Side-chain changes in a nanobody against a PRC-barrel domain-containing protein

The target is a PRC-barrel domain-containing protein: MRNHMKTTFGQEILTRKVVDAAGDLLGHLADFSVDMDTGDIVAILVVTESGLDPNELPWPTTDGLLAIPVEEVATIGSVIELSS

The starting nanobody, numbered sequentially like the target: QVQLQESGGGLVQPGGSLRLSCAASGDTSKIYAMGWYRQAPGHQRELVAVKEILGSESYTESVKGRFTISRDNARKMVYLQMNSLKPEDTAVYYCNAEKRVYDGFPRSTYNYWGQGTQVTVSS

In silico complex, binder last:
Amino acid sequence: MRNHMKTTFGQEILTRKVVDAAGDLLGHLADFSVDMDTGDIVAILVVTESGLDPNELPWPTTDGLLAIPVEEVATIGSVIELSS
Amino acid sequence: QVQLQESGGGLVQPGGSLRLSCAASGDTSKIYAMGWYRQAPGHQRELVAVKEILGSESYTESVKGRFTISRDNARKMVYLQMNSLKPEDTAVYYCNAEKRVYDGFPRSTYNYWGQGTQVTVSS
């Protein structure tokens, strides 16, 4: 009767495409950023699509990857959708 | 800061066409959306069309099929091709740029506006 949150293994969703709220392709999931004091996932790390300039996008970069705060993730399905 | 300069407004007969242009200058990195709003006397400013950096477009219903937005991300330009103009399209048209910056949580969003260009559709 109680609904638990849906979970999966992180490896299952690596390389999934990441799209913005309009459904436009941003890149693919490469990694997670974890708060070492709490163990919380705080960001997803995204490799941008070829031809996109990361400096023109709103998110900061870490080692060449976009670091998107986890709060911006709306759904994780066949693609990872960001919220607006 | 981002400065926006519109051009291309004017007087045109019903059924005519105009092309608006807007150039962004200053600190123009991270402009996620550029678009056009309009305001007629006695009305609130309304969205006309917007183009996001990844390619998404949206239009207010009354201009679909007649207006086309395009954007040159490298030159920081946005254009509005207005065809089949009607008297109800008469308004001041404003360029808008929306800058999105993640400089800490929550995200910062900044909107910049041009001074407006008058479009008048009349005989």
């Amino acid at each position: 009767m109680r609904n638990h949150m849906k979970t999966t293994f992180g490896q299952e969703i690596l390389t999934r495409k990441v799209v913005d709220a309009a459904g436009d392709l941003l890149g693919h999931l490469a990694d997670f950023s974890v708060d070492m004091d709490t163990g919380d996932i705080v960001a997803i790390l995204v490799v941008t699509e070829s031809g996109l300039d990361p400096n023109e996008l709103p998110w900061p970069t870490t080692d060449g990857l976009l670091a998107i705060p986890v709060e911006e993730v709306a759904t994780i399905g066949s693609v990872i959708e960001l919220s607006s | 800061q981002v400065q926006l300069q519109e051009s291309g407004g004017g007087l045109v007969q019903p059924g005519g066409s105009l092309r608006l242009s807007c150039a962004a200058s200053g600190d123009t990195s991270k402009i996620y959306a550029m678009g056009w709003y309009r305001q007629a006397p006695g009305h609130q400013r309304e969205l006309v069309a917007v183009k996001e950096i990844l390619g998404s477009e949206s239009y207010t219903e009354s201009v679909k099929g007649r207006f086309t937005i395009s954007r040159d991300n490298a030159r920081k330009m946005v254009y509005l091709q207005m065809n089949s103009l009607k008297p109800e399209d008469t308004a001041v048209y404003y360029c808008n740029a929306e800058k999105r910056v993640y400089d800490g949580f929550p995200r910062s969003t900044y909107n910049y506006w041009g001074q407006g260009t008058q479009v008048t559709v009349s005989s």

All structures and binding outcomes here are computed predictions, and none comes from an assay.

We begin with proline in place of Ile53, a residue in the nanobody's CDR2 loop that rests against target Glu56. This design ranks far lower than the start, our initial baseline. No reliable bound structure emerges, perhaps because proline's ring restricts the loop's shape.

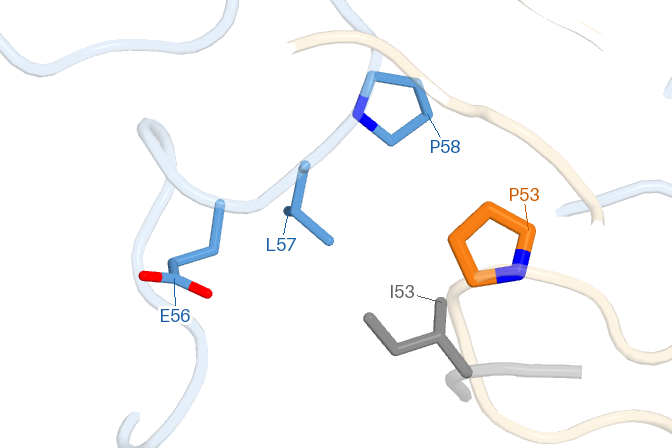
Proline in place of Ile53 near target Glu56, Leu57 and Pro58, with the old side chain gray, the new one orange and the target blue. The close-ups each come from a single predicted structure, whose polar contacts are dashed; the discussion ignores those that don't recur across predictions.

Over in CDR3, we try arginine in place of Phe105, which leans on target Glu71. The ranking hardly moves, so the baseline stays. Arginine forms a salt bridge with Glu71, apparently an even trade for the ring's packing.

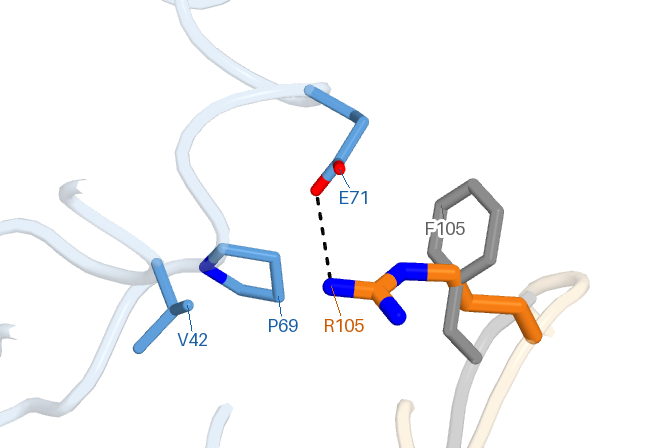
Arginine in place of Phe105, with target Val42, Pro69 and Glu71.

Next come isoleucine in place of Leu54 and tyrosine in place of Phe105. The CDR2 leucine nestles among target Asp20, Asp24, Leu26 and Leu52, while the phenylalanine meets Glu71. The pair is computed to be strongly unfavorable. The model finds no convincing placement, and this design cannot tell us which mutation is responsible.

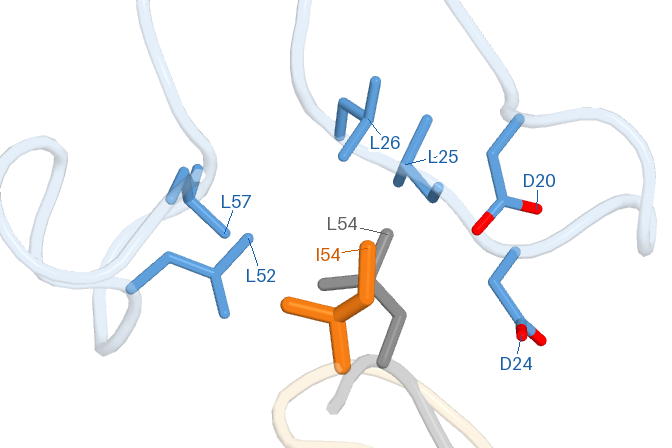
Isoleucine in place of Leu54, with target Asp20, Asp24, Leu26 and Leu52.

Now we combine histidine in place of Glu52 with arginine in place of Phe105. That CDR2 glutamate sits near the like charges of target Asp20 and Asp24, and the ring lies against Glu71. This design ranks higher, and both mutations enter the baseline. His52 only grazes target Ala22 and Asp24, Arg105 packs and pairs with Glu71, and the nanobody's Ser56 gains a hydrogen bond to Asp24. Since arginine alone made little difference, relief of charge repulsion is the likely benefit, though the mutations may cooperate.

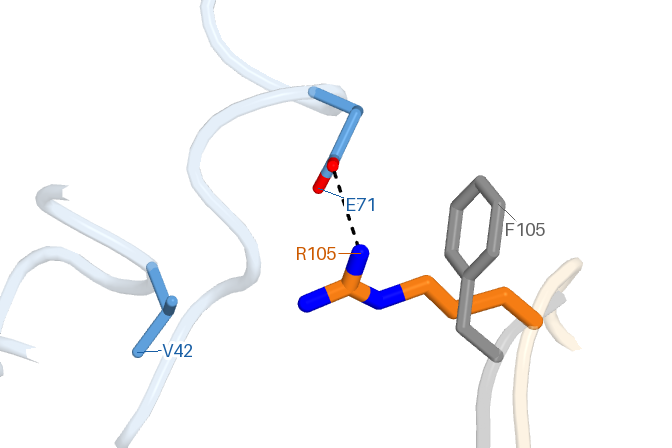
Arginine in place of Phe105, with target Val42 and Glu71.

What about tyrosine in place of Leu54, amid the target's two aspartates and two leucines? We get what is expected to be a much weaker binder. Its position on the target is uncertain, and the ring may simply be too bulky.

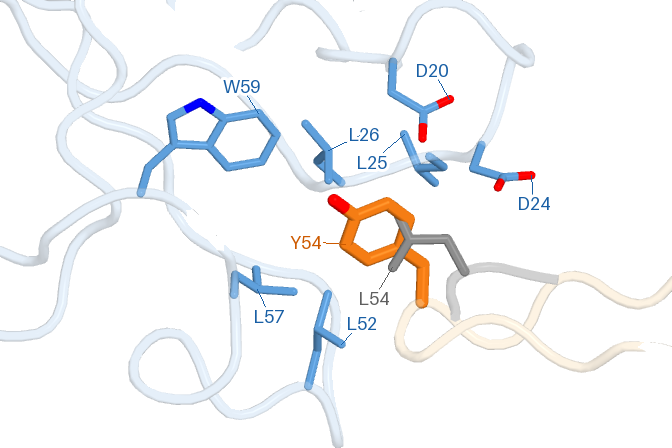
Tyrosine in place of Leu54, with target Asp20, Asp24, Leu26, Leu52 and Trp59.

At that same patch, we take isoleucine in place of Leu54 on its own. It ranks far below the baseline, again without a dependable complex. Isoleucine matches leucine in size but branches closer to the backbone, which suggests that shape matters here.

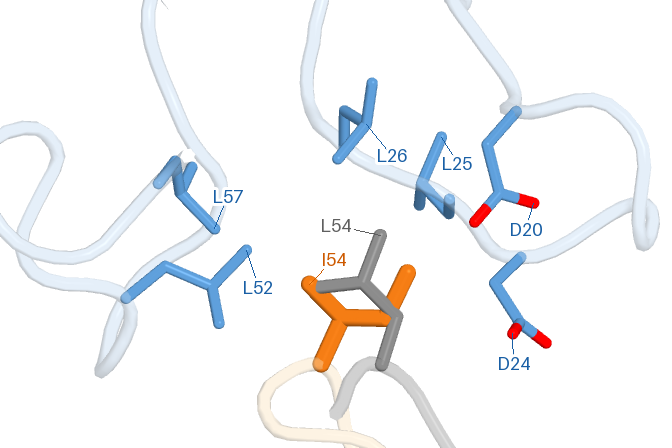
Isoleucine in place of Leu54, with target Asp20, Asp24, Leu26 and Leu52.

Further along CDR2 comes threonine in place of Ser56, whose backbone and side chain both hydrogen-bond to target Asp24. The mutation is expected to reduce affinity. Threonine keeps both bonds and adds packing against target Ala22, so the contacts do not explain the loss.

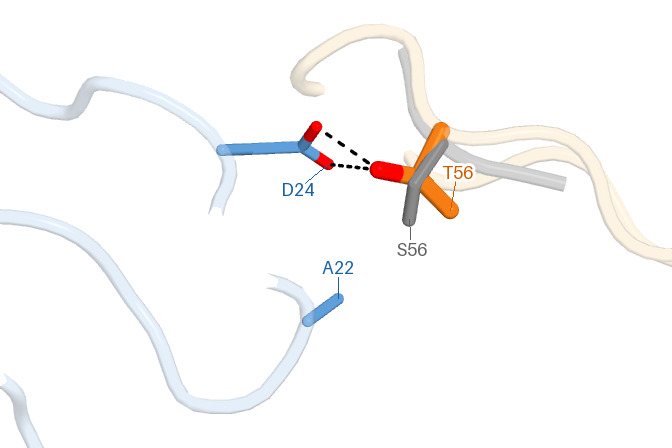
Threonine in place of Ser56, with target Ala22 and Asp24.

Consider glutamate in place of Pro106, a CDR3 residue with no lasting contact with the target. This is computed to be favorable and joins the baseline. Glutamate makes no stable contact either. Elsewhere, the nanobody's Tyr32 gains packing on target Asp20 and Trp59, and its Lys30 trades hydrogen bonds to target Asn55 and Glu56 for packing on Pro58. Framework Lys76 loses its salt bridge to Glu56. The benefit is presumably indirect, perhaps through a loop freed from proline's constraint.

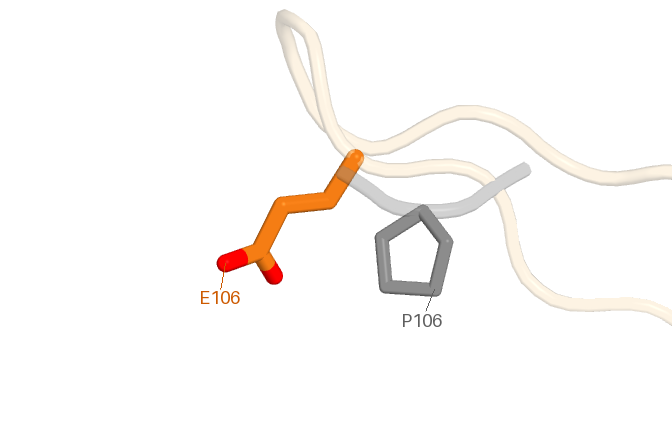
Glutamate in place of Pro106, with no target residue near enough to draw.

We then pair valine in place of Leu54 with alanine in place of Ser56. The leucine now reaches target Trp59 as well as its usual neighbors, and the serine holds Asp24. The design ranks far lower. Valine packs only against target Asp24 and Leu52, and alanine scarcely meets Asp24. Either loss could contribute.

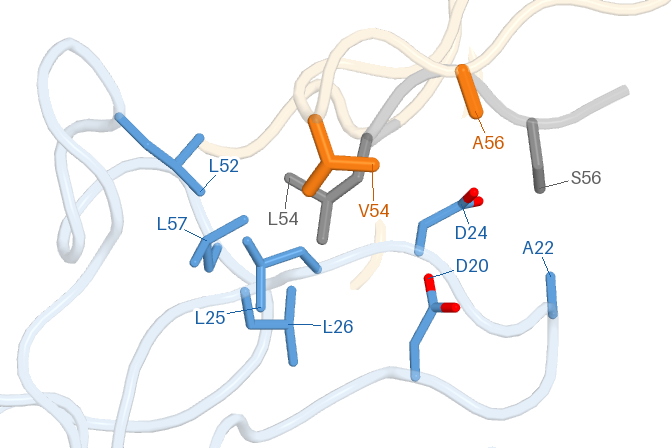
Valine in place of Leu54 and alanine in place of Ser56, with target Asp20, Ala22, Asp24, Leu26 and Leu52.

Back in CDR3, we put phenylalanine in place of Tyr102, which covers target Pro58, Trp59, Pro60 and Pro69 and hydrogen-bonds to Trp59 and Glu72. Predicted affinity is essentially unchanged, and tyrosine stays. Phenylalanine loses those bonds but keeps much of the packing and makes a backbone hydrogen bond with Pro58. The hydroxyl therefore seems dispensable.

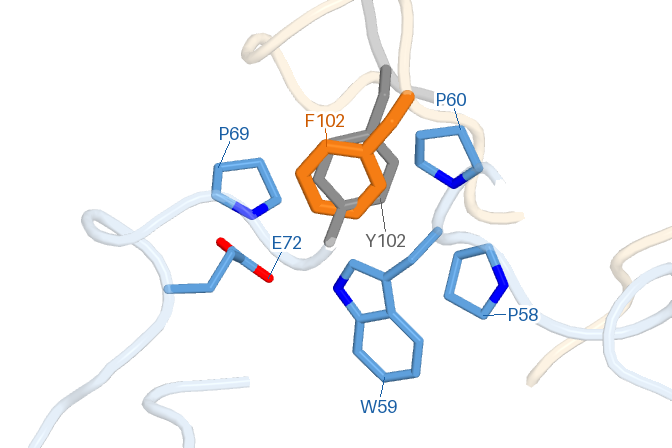
Phenylalanine in place of Tyr102, with target Pro58, Trp59, Pro60, Pro69 and Glu72.

Now take phenylalanine in place of Arg105, which currently lies against target Val42 and Pro69 while pairing with Glu71. The design ranks level with the baseline, which keeps arginine. The ring spreads over target Val42, Ala43, Ala67 and Pro69, plausibly making up for the salt bridge.

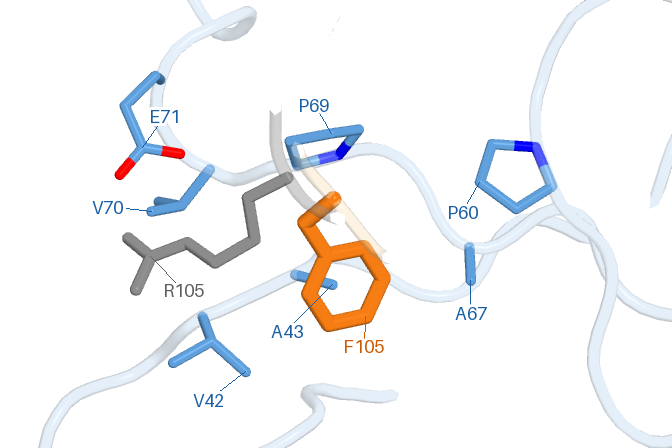
Phenylalanine in place of Arg105, with target Val42, Ala43, Ala67, Pro69 and Glu71.

With asparagine in place of Ser56, we revisit the two hydrogen bonds to target Asp24. The result is expected to be a weaker binder. Asparagine touches target Ala22 and retains only the backbone bond. Since threonine fell short even with both bonds, extra bulk may be the shared problem.

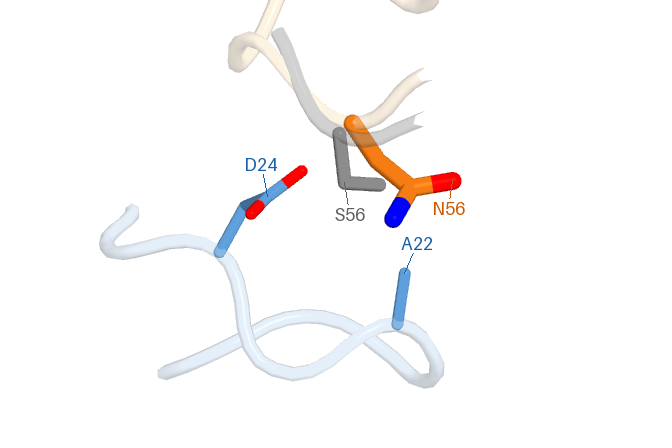
Asparagine in place of Ser56, with target Ala22 and Asp24.

Then we try methionine in place of Tyr102, the ring that spans the target's prolines and bonds to Trp59 and Glu72. This mutation is expected to enhance affinity, and we carry it forward. Methionine packs against target Trp59, Pro60, Pro69 and Glu72, with a backbone hydrogen bond to Pro58. The nanobody's Lys30 and Lys76 recover their polar contacts, though they largely did so with phenylalanine too. A flexible hydrophobic chain may fit this surface better than either ring.

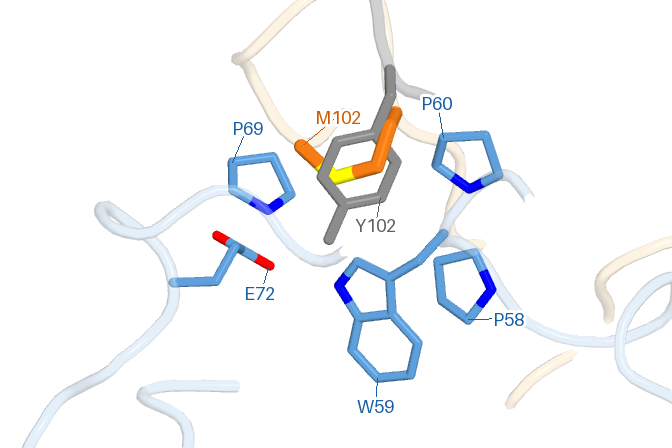
Methionine in place of Tyr102, with target Pro58, Trp59, Pro60, Pro69 and Glu72.

On this baseline we repeat phenylalanine in place of Arg105. The arginine now hydrogen-bonds to the backbone of target Val42, besides packing on Val42 and Pro69 and pairing with Glu71. This time the design ranks far lower. The ring packs only on Pro69, so it apparently gives up more and recovers less than before. A mutation's effect can depend on its neighbors.

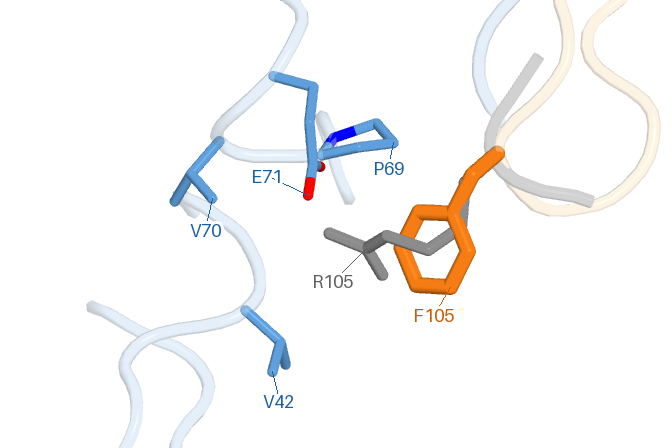
Phenylalanine in place of Arg105, with target Val42, Pro69 and Glu71.

Returning to CDR2, we put valine in place of Ser56, the partner of target Asp24. The change is computed to be highly unfavorable, and no trustworthy complex forms. Valine has threonine's bulk without its hydroxyl, probably a poor combination beside an aspartate.

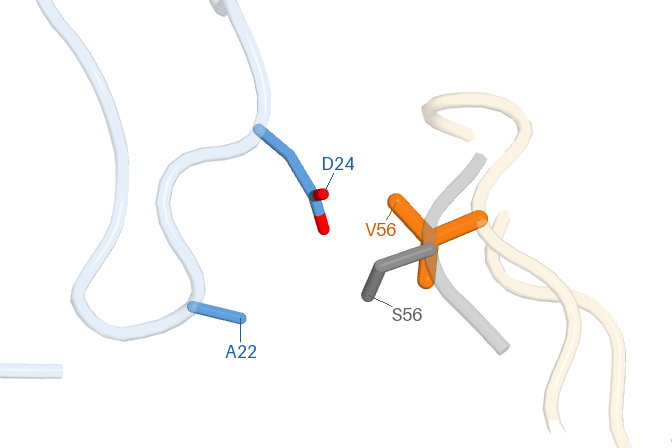
Valine in place of Ser56, with target Ala22 and Asp24.

Another design has tyrosine in place of Arg105, at its contacts with target Val42, Pro69 and Glu71. It ranks lower than the baseline. Tyrosine merely brushes Val42, seemingly replacing neither arginine's packing nor its polar bonds.

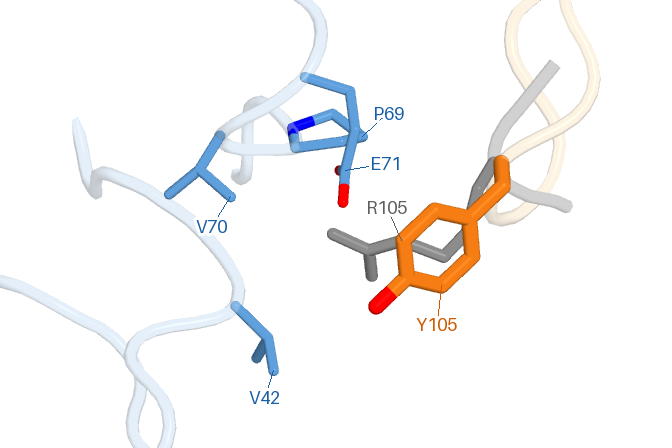
Tyrosine in place of Arg105, with target Val42, Pro69 and Glu71.

We also test asparagine in place of Gly55 together with alanine in place of Ser56. The CDR2 glycine just skims target Asp24, while the serine bonds to it. Together they are expected to reduce affinity. Both new residues make backbone hydrogen bonds to Asp24, but the hydroxyl's bond is gone and the nanobody's Leu54 slips off target Asp20. Losing the hydroxyl or glycine's flexibility could be responsible.

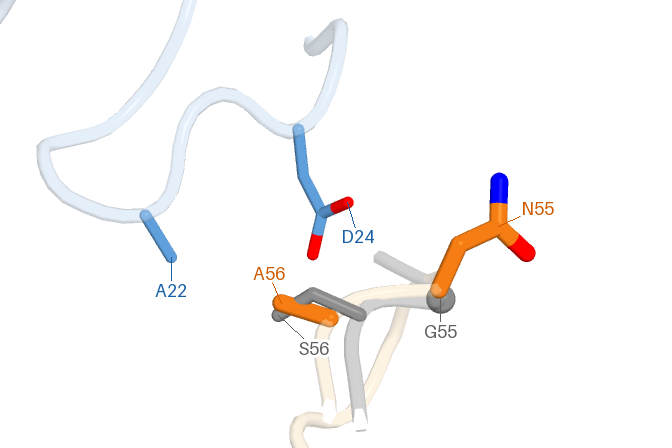
Asparagine in place of Gly55 and alanine in place of Ser56, with target Ala22 and Asp24.

The best design overall carries His52, Met102, Arg105 and Glu106. It ranks far higher than the start, and its interface is predicted with confidence.

Its sequence is: QVQLQESGGGLVQPGGSLRLSCAASGDTSKIYAMGWYRQAPGHQRELVAVKHILGSESYTESVKGRFTISRDNARKMVYLQMNSLKPEDTAVYYCNAEKRVMDGRERSTYNYWGQGTQVTVSS

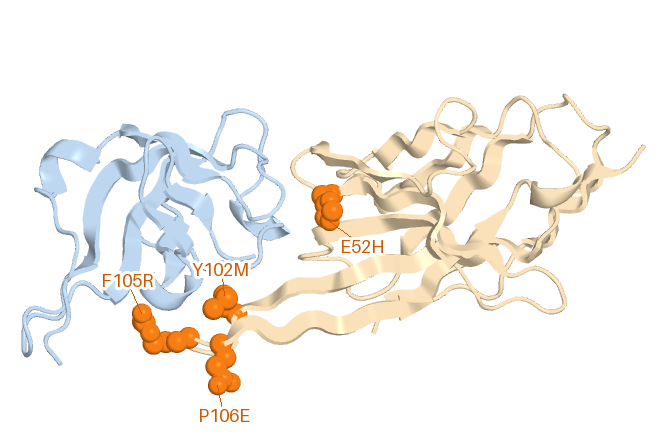
The final complex, with the target pale blue, the nanobody pale orange and the mutated side chains as orange spheres.

So what does this target want? In CDR2, the predictions favor Leu54 against target Leu26 and Leu52, and the small, polar Ser56 bonded to target Asp24. They disfavor aromatic or beta-branched side chains at nanobody position 54, larger ones at 56, proline at 53 and probably a negative charge at 52, where histidine serves.

In CDR3, they favor flexible, hydrophobic Met102 against target Trp59 and its neighboring prolines, and glutamate over proline at 106. Alongside that methionine, they prefer Arg105 to an aromatic ring, since it reaches both target Val42 and Glu71. The modelled interface is completed by residues never varied here: the nanobody's Lys30 and Lys76 around target Glu56, its Tyr32 at Asp20, its Arg100 on Pro58, and its Arg107 paired with Glu72.